Interviewer: The target is a phosphopantetheine-binding protein from Nocardia.

Target sequence: MSLRPPGRPPTLDEVRATLAAVLQREPEQIPENADLLDLGLDSLGMLRVINLWRRAGIRMALEDFTAEPTLAAWARHTRTSTDGPAHELETRTP

Starting minibinder: SREQREAIVKAVRAALRAFREARKRMREVKAAEGDTPEGIRERKAIIRAGFITAMRALFEVVKEVPGVTFDDFEEIHRRLYAMQ

A model of the two together, with the target as the first chain:
Amino acid sequence: MSLRPPGRPPTLDEVRATLAAVLQREPEQIPENADLLDLGLDSLGMLRVINLWRRAGIRMALEDFTAEPTLAAWARHTRTSTDGPAHELETRTP
Amino acid sequence: SREQREAIVKAVRAALRAFREARKRMREVKAAEGDTPEGIRERKAIIRAGFITAMRALFEVVKEVPGVTFDDFEEIHRRLYAMQ
């Protein structure tokens, strides 16, 4: 659908809807703290999320993606990455 | 371009390999330990390690090849998966 938001971070509901589409589940079936790997997230689903968020200008570090693969954590990171120039996902090394 | 496509192929192959190896290890652990709490914990650790390896490979392409689209990855992913 529309993939060019004006640099505004997605809402929790928008992140949930993205993951629901990728996982082929109802949005209500994605608990905020459930492990997305347990819900069936695979490499193709990850590509879809990464590309969708890159198109929206969201910057996320690899560590932000992998430390806690949950809806709540990913939504939190997308909101803290707002208002910067659109870049590819950059690493933030520890 | 050809360099962009080669980078995408390499990353998708690495991601597919990481998940394939993780699934193989999970099956071996299940066969050896069954569904004990320790076996379940180990299988979760195995798939998480595969996830991190796959994500790293994908992030490298996203970093190196600006403008790469989901459609480019999906087509290559489908072809490489079918060749396994």

Designer: Every structure and binding outcome here is predicted, not measured.

Interviewer: The first round changes the binder's R to V at position 48, F to T at 70 and F to M at 73. What happens?

Designer: Binder R48, on helix 2, hydrogen-bonds to the backbone of target T66 and A67; both phenylalanines, on helix 3, touch target L47. The set is predicted to be tolerated, and the start remains the current lead. M73 still meets L47, while V48 and T70 mostly lose contact, suggesting some slack there.

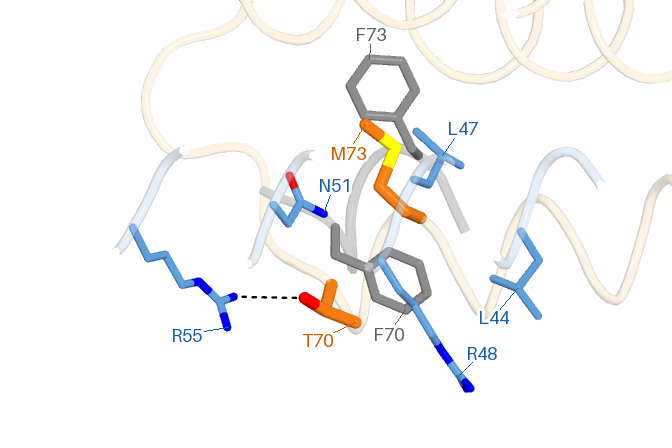
Binder F to T at 70 and F to M at 73, old side chains gray and new orange, with target residues including L47 and N51 blue. Dashes in these pictures mark polar contacts in a single prediction; only those that persist from model to model count as bonds in the text.

Interviewer: What about F to E at position 19 with I to Q at 47?

Designer: F19, on helix 1, lies against target D42, S43 and M46; I47, on helix 2, grazes target L37. This variant is expected to be a much stronger binder and becomes the current lead. E19 hydrogen-bonds to the side chain and backbone of S43, and Q47 to the backbone of L37. Satisfying those polar groups probably helps, though the credit cannot be divided.

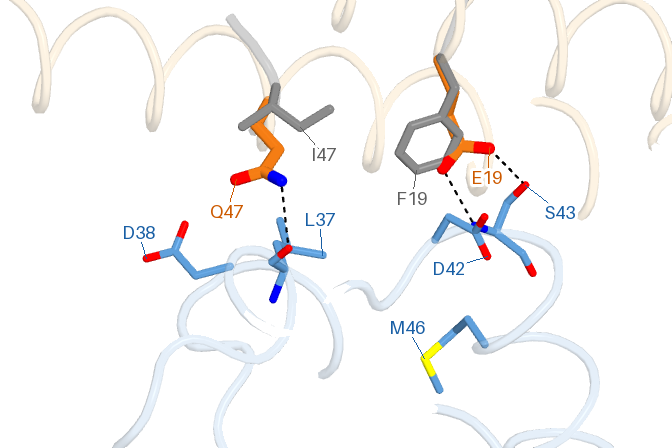
F to E at 19 and I to Q at 47, with target L37, D42 and S43.

Interviewer: And E to H at position 19, replacing that partner of target S43?

Designer: That is predicted to impair binding. Histidine keeps the bond to the serine's side chain but loses the backbone bond. A carboxylate seems better able to accept both.

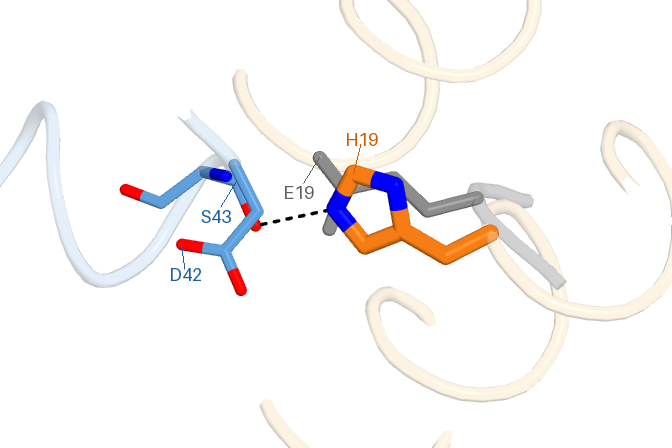
E to H at 19, with target D42 and S43.

Interviewer: How about Q to N at position 47 with F to Q at 70?

Designer: Q47 bonds to target L37, and F70 covers target L47 and I50. A weaker binder is expected. The binder shifts, N47 hardly reaches L37, and Q70 has no stable partner. Asparagine may be too short, but losing the ring could also matter.

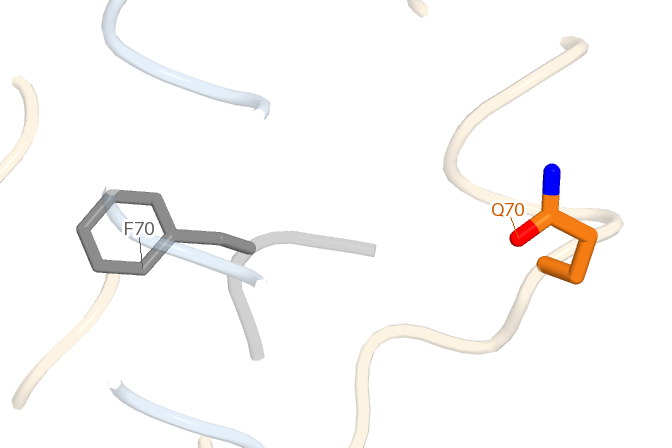
F to Q at 70, with the old binder overlaid on the new pose.

Interviewer: What does E to K at position 74 do?

Designer: E74, on helix 3, forms a salt bridge with target R48 and a hydrogen bond with target N51. The substitution is predicted to be damaging. Lysine loses both, plausibly repelled by the arginine.

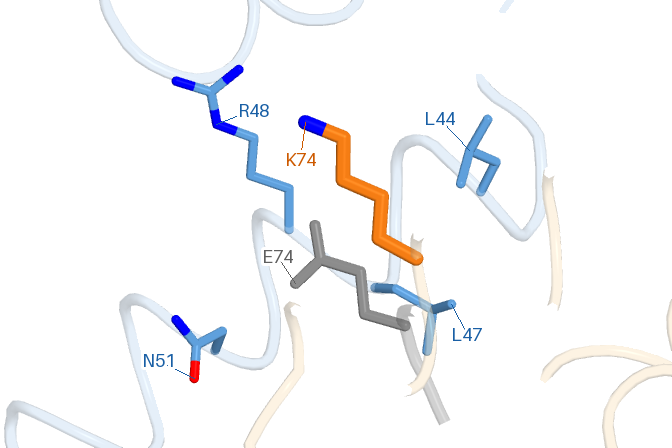
E to K at 74, with target R48 and N51.

Interviewer: On helix 2, what about F to H at position 51, I to Y at 52 and F to R at 59?

Designer: F51 touches target L37, D42, M46 and T66; I52 meets T66; F59 covers target I50, L62 and F65. Binding is predicted to suffer greatly. Y52 and R59 gain polar contacts with target E63, but H51 loses M46 and T66, and R59 loses I50 and F65. The new bonds apparently cannot repay the lost hydrophobic packing.

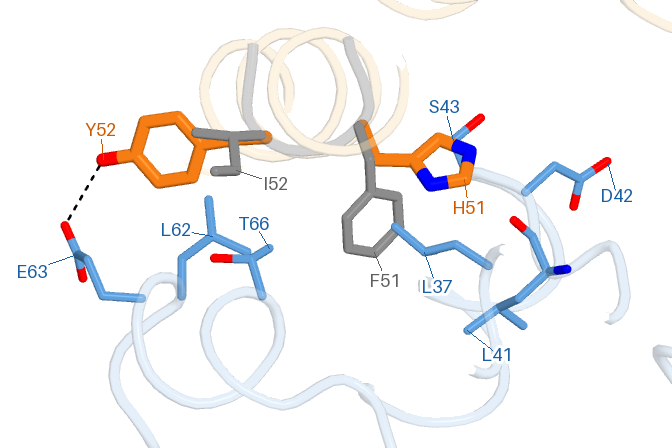
F to H at 51 and I to Y at 52, with target L37, E63 and T66.

Interviewer: And F to Y at position 73, which rests on target L47?

Designer: Predicted binding is about unchanged, so the current lead stays. Tyrosine touches the same leucine, its hydroxyl apparently adding nothing.

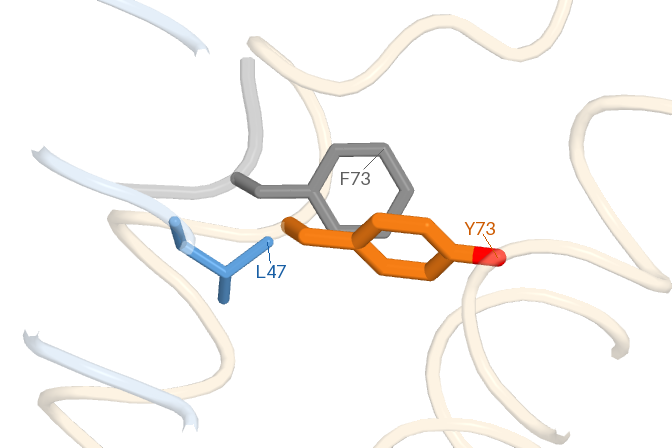
F to Y at 73, with target L47.

Interviewer: What about F to K at position 51 with R to Q at 56?

Designer: F51 spans the patch around target M46, and R56, also on helix 2, touches target L62. The pair is predicted to be damaging. K51 bonds to the backbone of target L37 but abandons the ring's other contacts, and Q56 only brushes L62. Reduced packing is the likely cost.

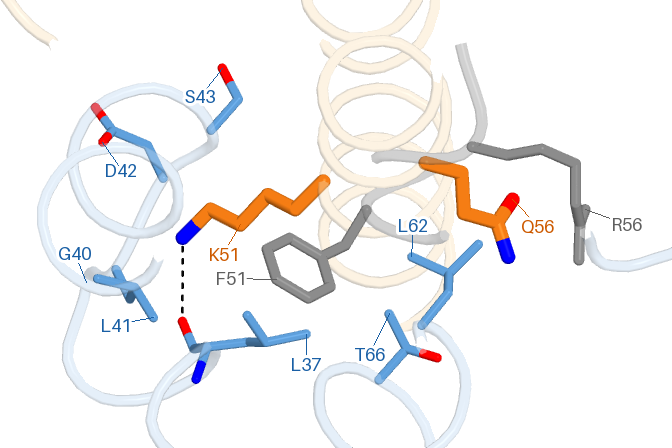
F to K at 51 and R to Q at 56, with target L37, L62 and T66.

Interviewer: The next round has R to K at position 48, F to Y at 51 and E to D at 74. How does it fare?

Designer: Binder R48 bonds to target T66 and A67, F51 covers its patch, and E74 engages target R48 and N51. The result is expected to be a weaker binder. Y51 preserves the ring's contacts, but K48 loses T66, D74 loses N51, and binder H77 loses its bond to target S43. Several small losses may add up.

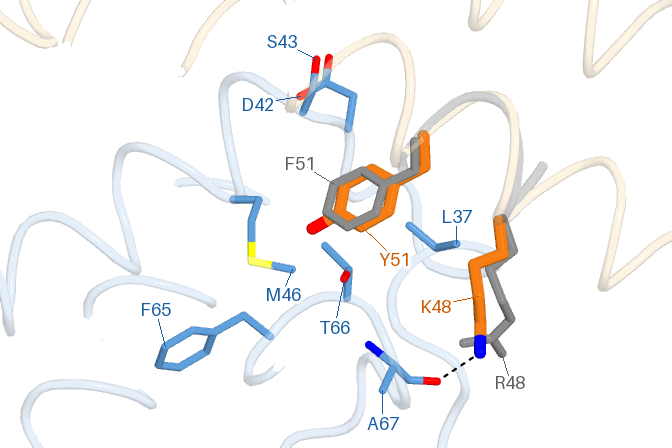
F to Y at 51 and R to K at 48, with target M46, T66 and A67.

Interviewer: And F to V at position 73, against target L47?

Designer: That is predicted to be advantageous and joins the current lead. Valine keeps the contact, binder E74 now also touches L47, and binder F70 gains a backbone hydrogen bond with target N51. A compact side chain may let helix 3 settle closer.

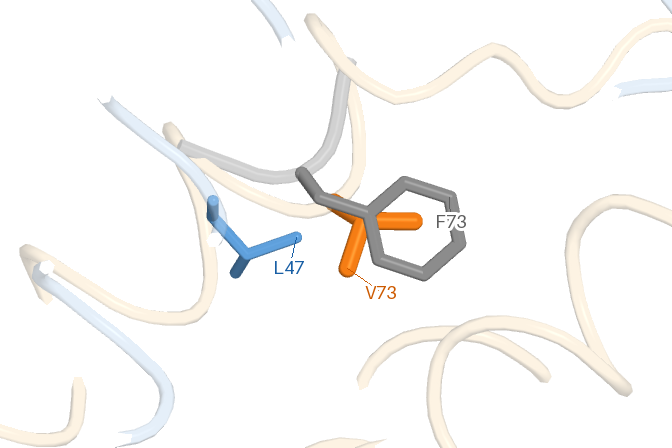
F to V at 73, with target L47.

Interviewer: What about F to W at position 70?

Designer: F70 now touches target L47, I50 and E90. Tryptophan is predicted to be tolerated, leaving the current lead in place. It retains L47 and I50, but its larger ring finds no new partner.

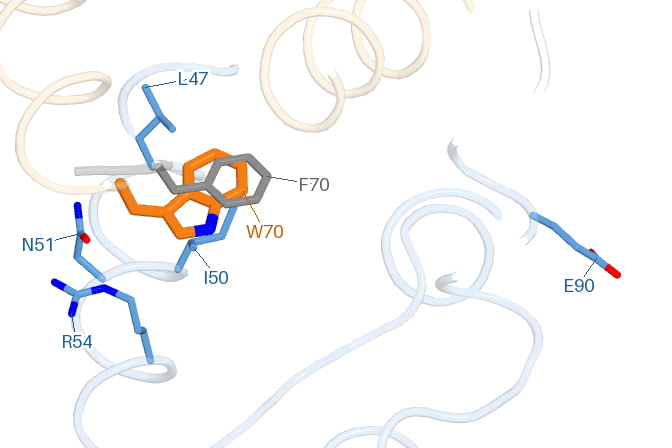
F to W at 70, with target L47, I50 and E90.

Interviewer: And L to M at position 58, F to Y at 70 and D to Y at 71?

Designer: L58, on helix 2, and F70 touch target L47; D71, on helix 3, forms salt bridges with target R54 and R55. Little change in binding is expected, and none is kept. M58 holds L47, and Y70 reaches target R54 and L62, perhaps offsetting the lost bridges.

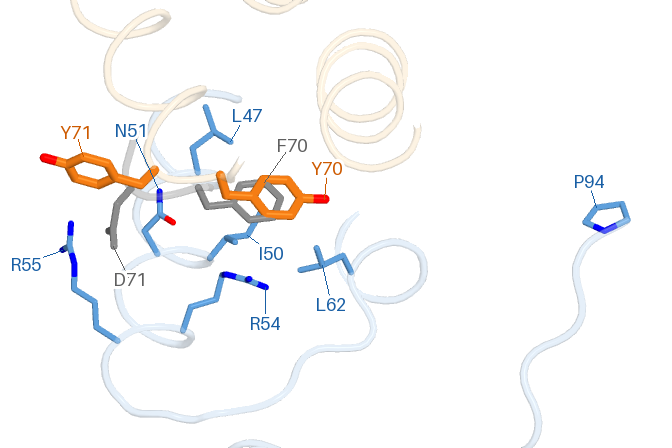
F to Y at 70 and D to Y at 71, with target R54, R55 and L62.

Interviewer: What about F to A at position 59, F to W at 70 and R to A at 78?

Designer: F59 touches target I50 and L62, F70 shares I50, and R78, on helix 3, grazes target L44. Together they are predicted to improve binding, and all enter the current lead. A59 and A78 make little contact, while W70 spreads over target L47, I50, R54 and L62. Since tryptophan alone is neutral, shrinking position 59 may give it room.

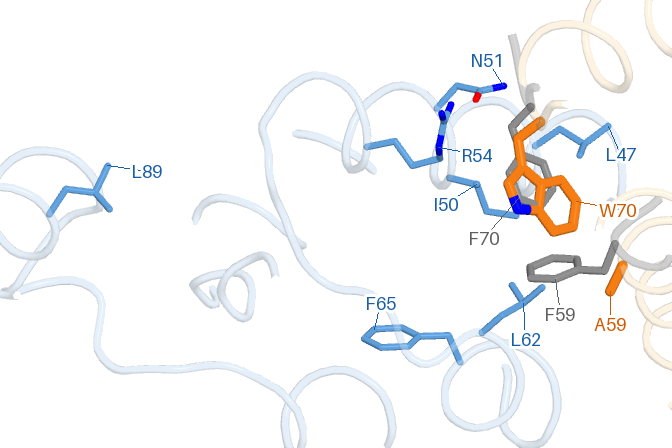
F to W at 70 and F to A at 59, with target I50, R54 and L62.

Interviewer: And Q to F at position 47, F to M at 51 and E to Y at 74?

Designer: Q47 bonds to target L37, F51 packs broadly around target M46, and E74 pairs with target R48. A much weaker binder is expected. That hydrogen bond and salt bridge vanish, and M51 loses target L37, T66 and P69. Any of these losses could contribute.

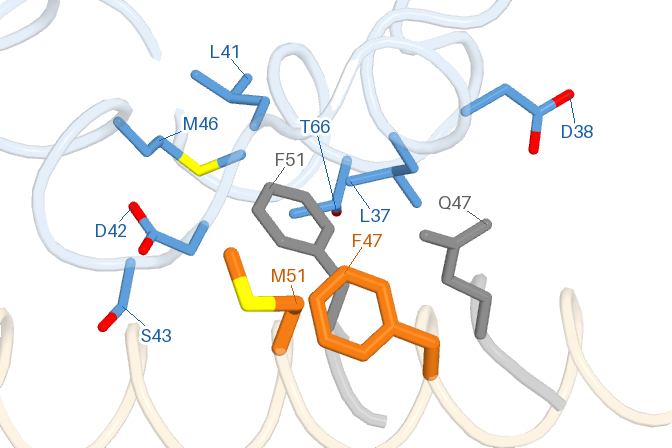
F to M at 51 and Q to F at 47, with target L37, M46 and T66.

Interviewer: What about E to M at position 74, the partner of target R48 and N51?

Designer: It is predicted to be tolerated, though glutamate stays. Methionine lies against target L47, R48 and N51, so packing can apparently replace the polar bonds.

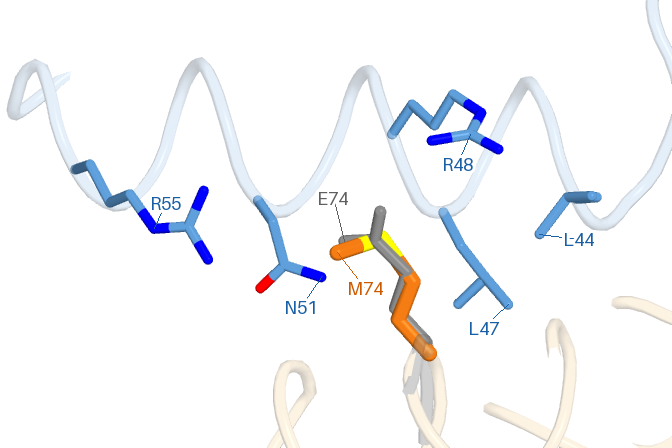
E to M at 74, with target L47, R48 and N51.

Interviewer: And K to R at position 44 with L to R at 58?

Designer: K44, on helix 2, bridges to target D35 and D38, and L58 touches target L47. The pair is predicted to be severely damaging. R44 keeps only D38. R58 bonds to target S43 but places a charge against hydrophobic L47, which may be costly.

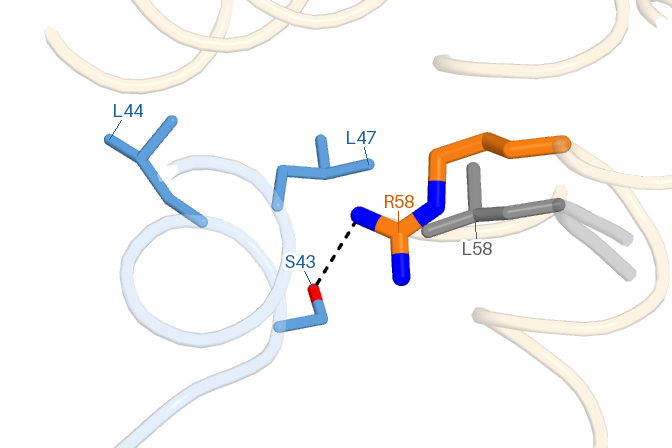
L to R at 58, with target S43, L44 and L47.

Interviewer: What about D to E at position 71, which pairs with target R54 and R55?

Designer: Predicted binding holds level, and aspartate stays. Glutamate loses both bridges and rests on target N51, suggesting the bridges are dispensable.

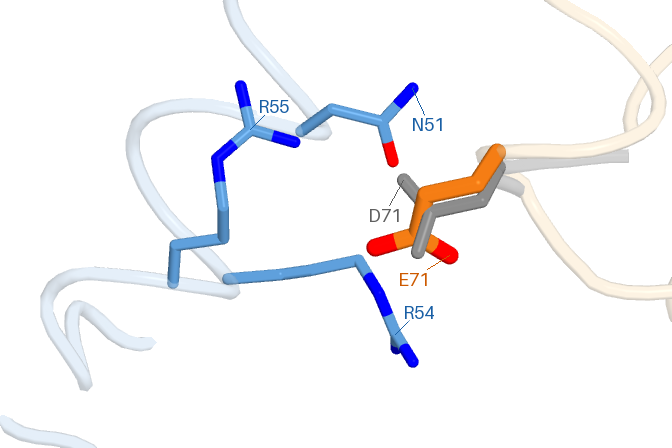
D to E at 71, with target N51, R54 and R55.

Interviewer: And that substitution plus E to A at position 6 and E to K at 33?

Designer: Unlike D71, these helix 1 residues have no lasting target contact. The set is predicted to be tolerated but is not kept. A6 and K33 remain off the interface, and E71 again meets target N51.

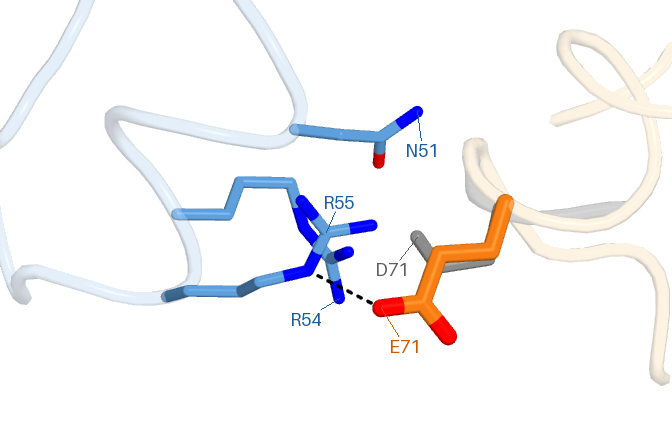
D to E at 71, beside target N51, R54 and R55.

Interviewer: Which design ranks best overall?

Designer: The one carrying E19, Q47, A59, W70, V73 and A78. It is expected to be a far stronger binder than the start, with a confidently predicted interface.

Its sequence: SREQREAIVKAVRAALRAEREARKRMREVKAAEGDTPEGIRERKAIQRAGFITAMRALAEVVKEVPGVTWDDVEEIHARLYAMQ

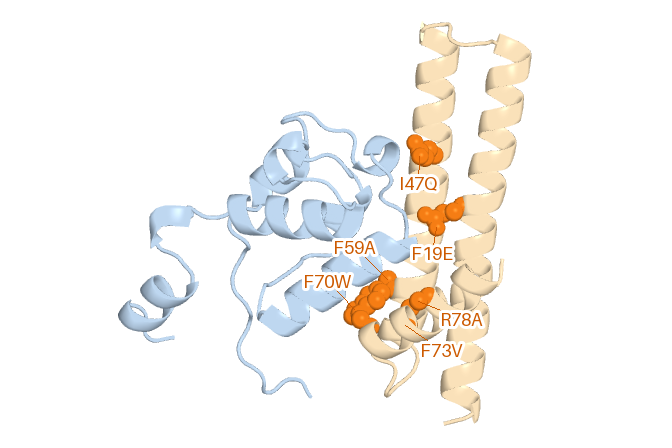
The final complex, target pale blue and binder pale orange, with side chains that differ from the start as orange spheres.

Interviewer: What does this target want from a binder?

Designer: The predictions favor hydrophobic packing supported by well-placed hydrogen bonds: glutamate at 19 for target S43, glutamine at 47 for the backbone of target L37, and phenylalanine at 51 across target L37, M46 and T66. Around target L47, they favor a nonpolar residue at 58, compact valine at 73, and tryptophan at 70 paired with alanine at 59. Lysine at 44 complements target D35 and D38, position 74 accepts glutamate or methionine, and 71 is permissive.

They disfavor histidine at 19 and lysine at 74. Replacing F51 or Q47, or putting arginine at 58, also looks risky, though that evidence comes only from combined substitutions.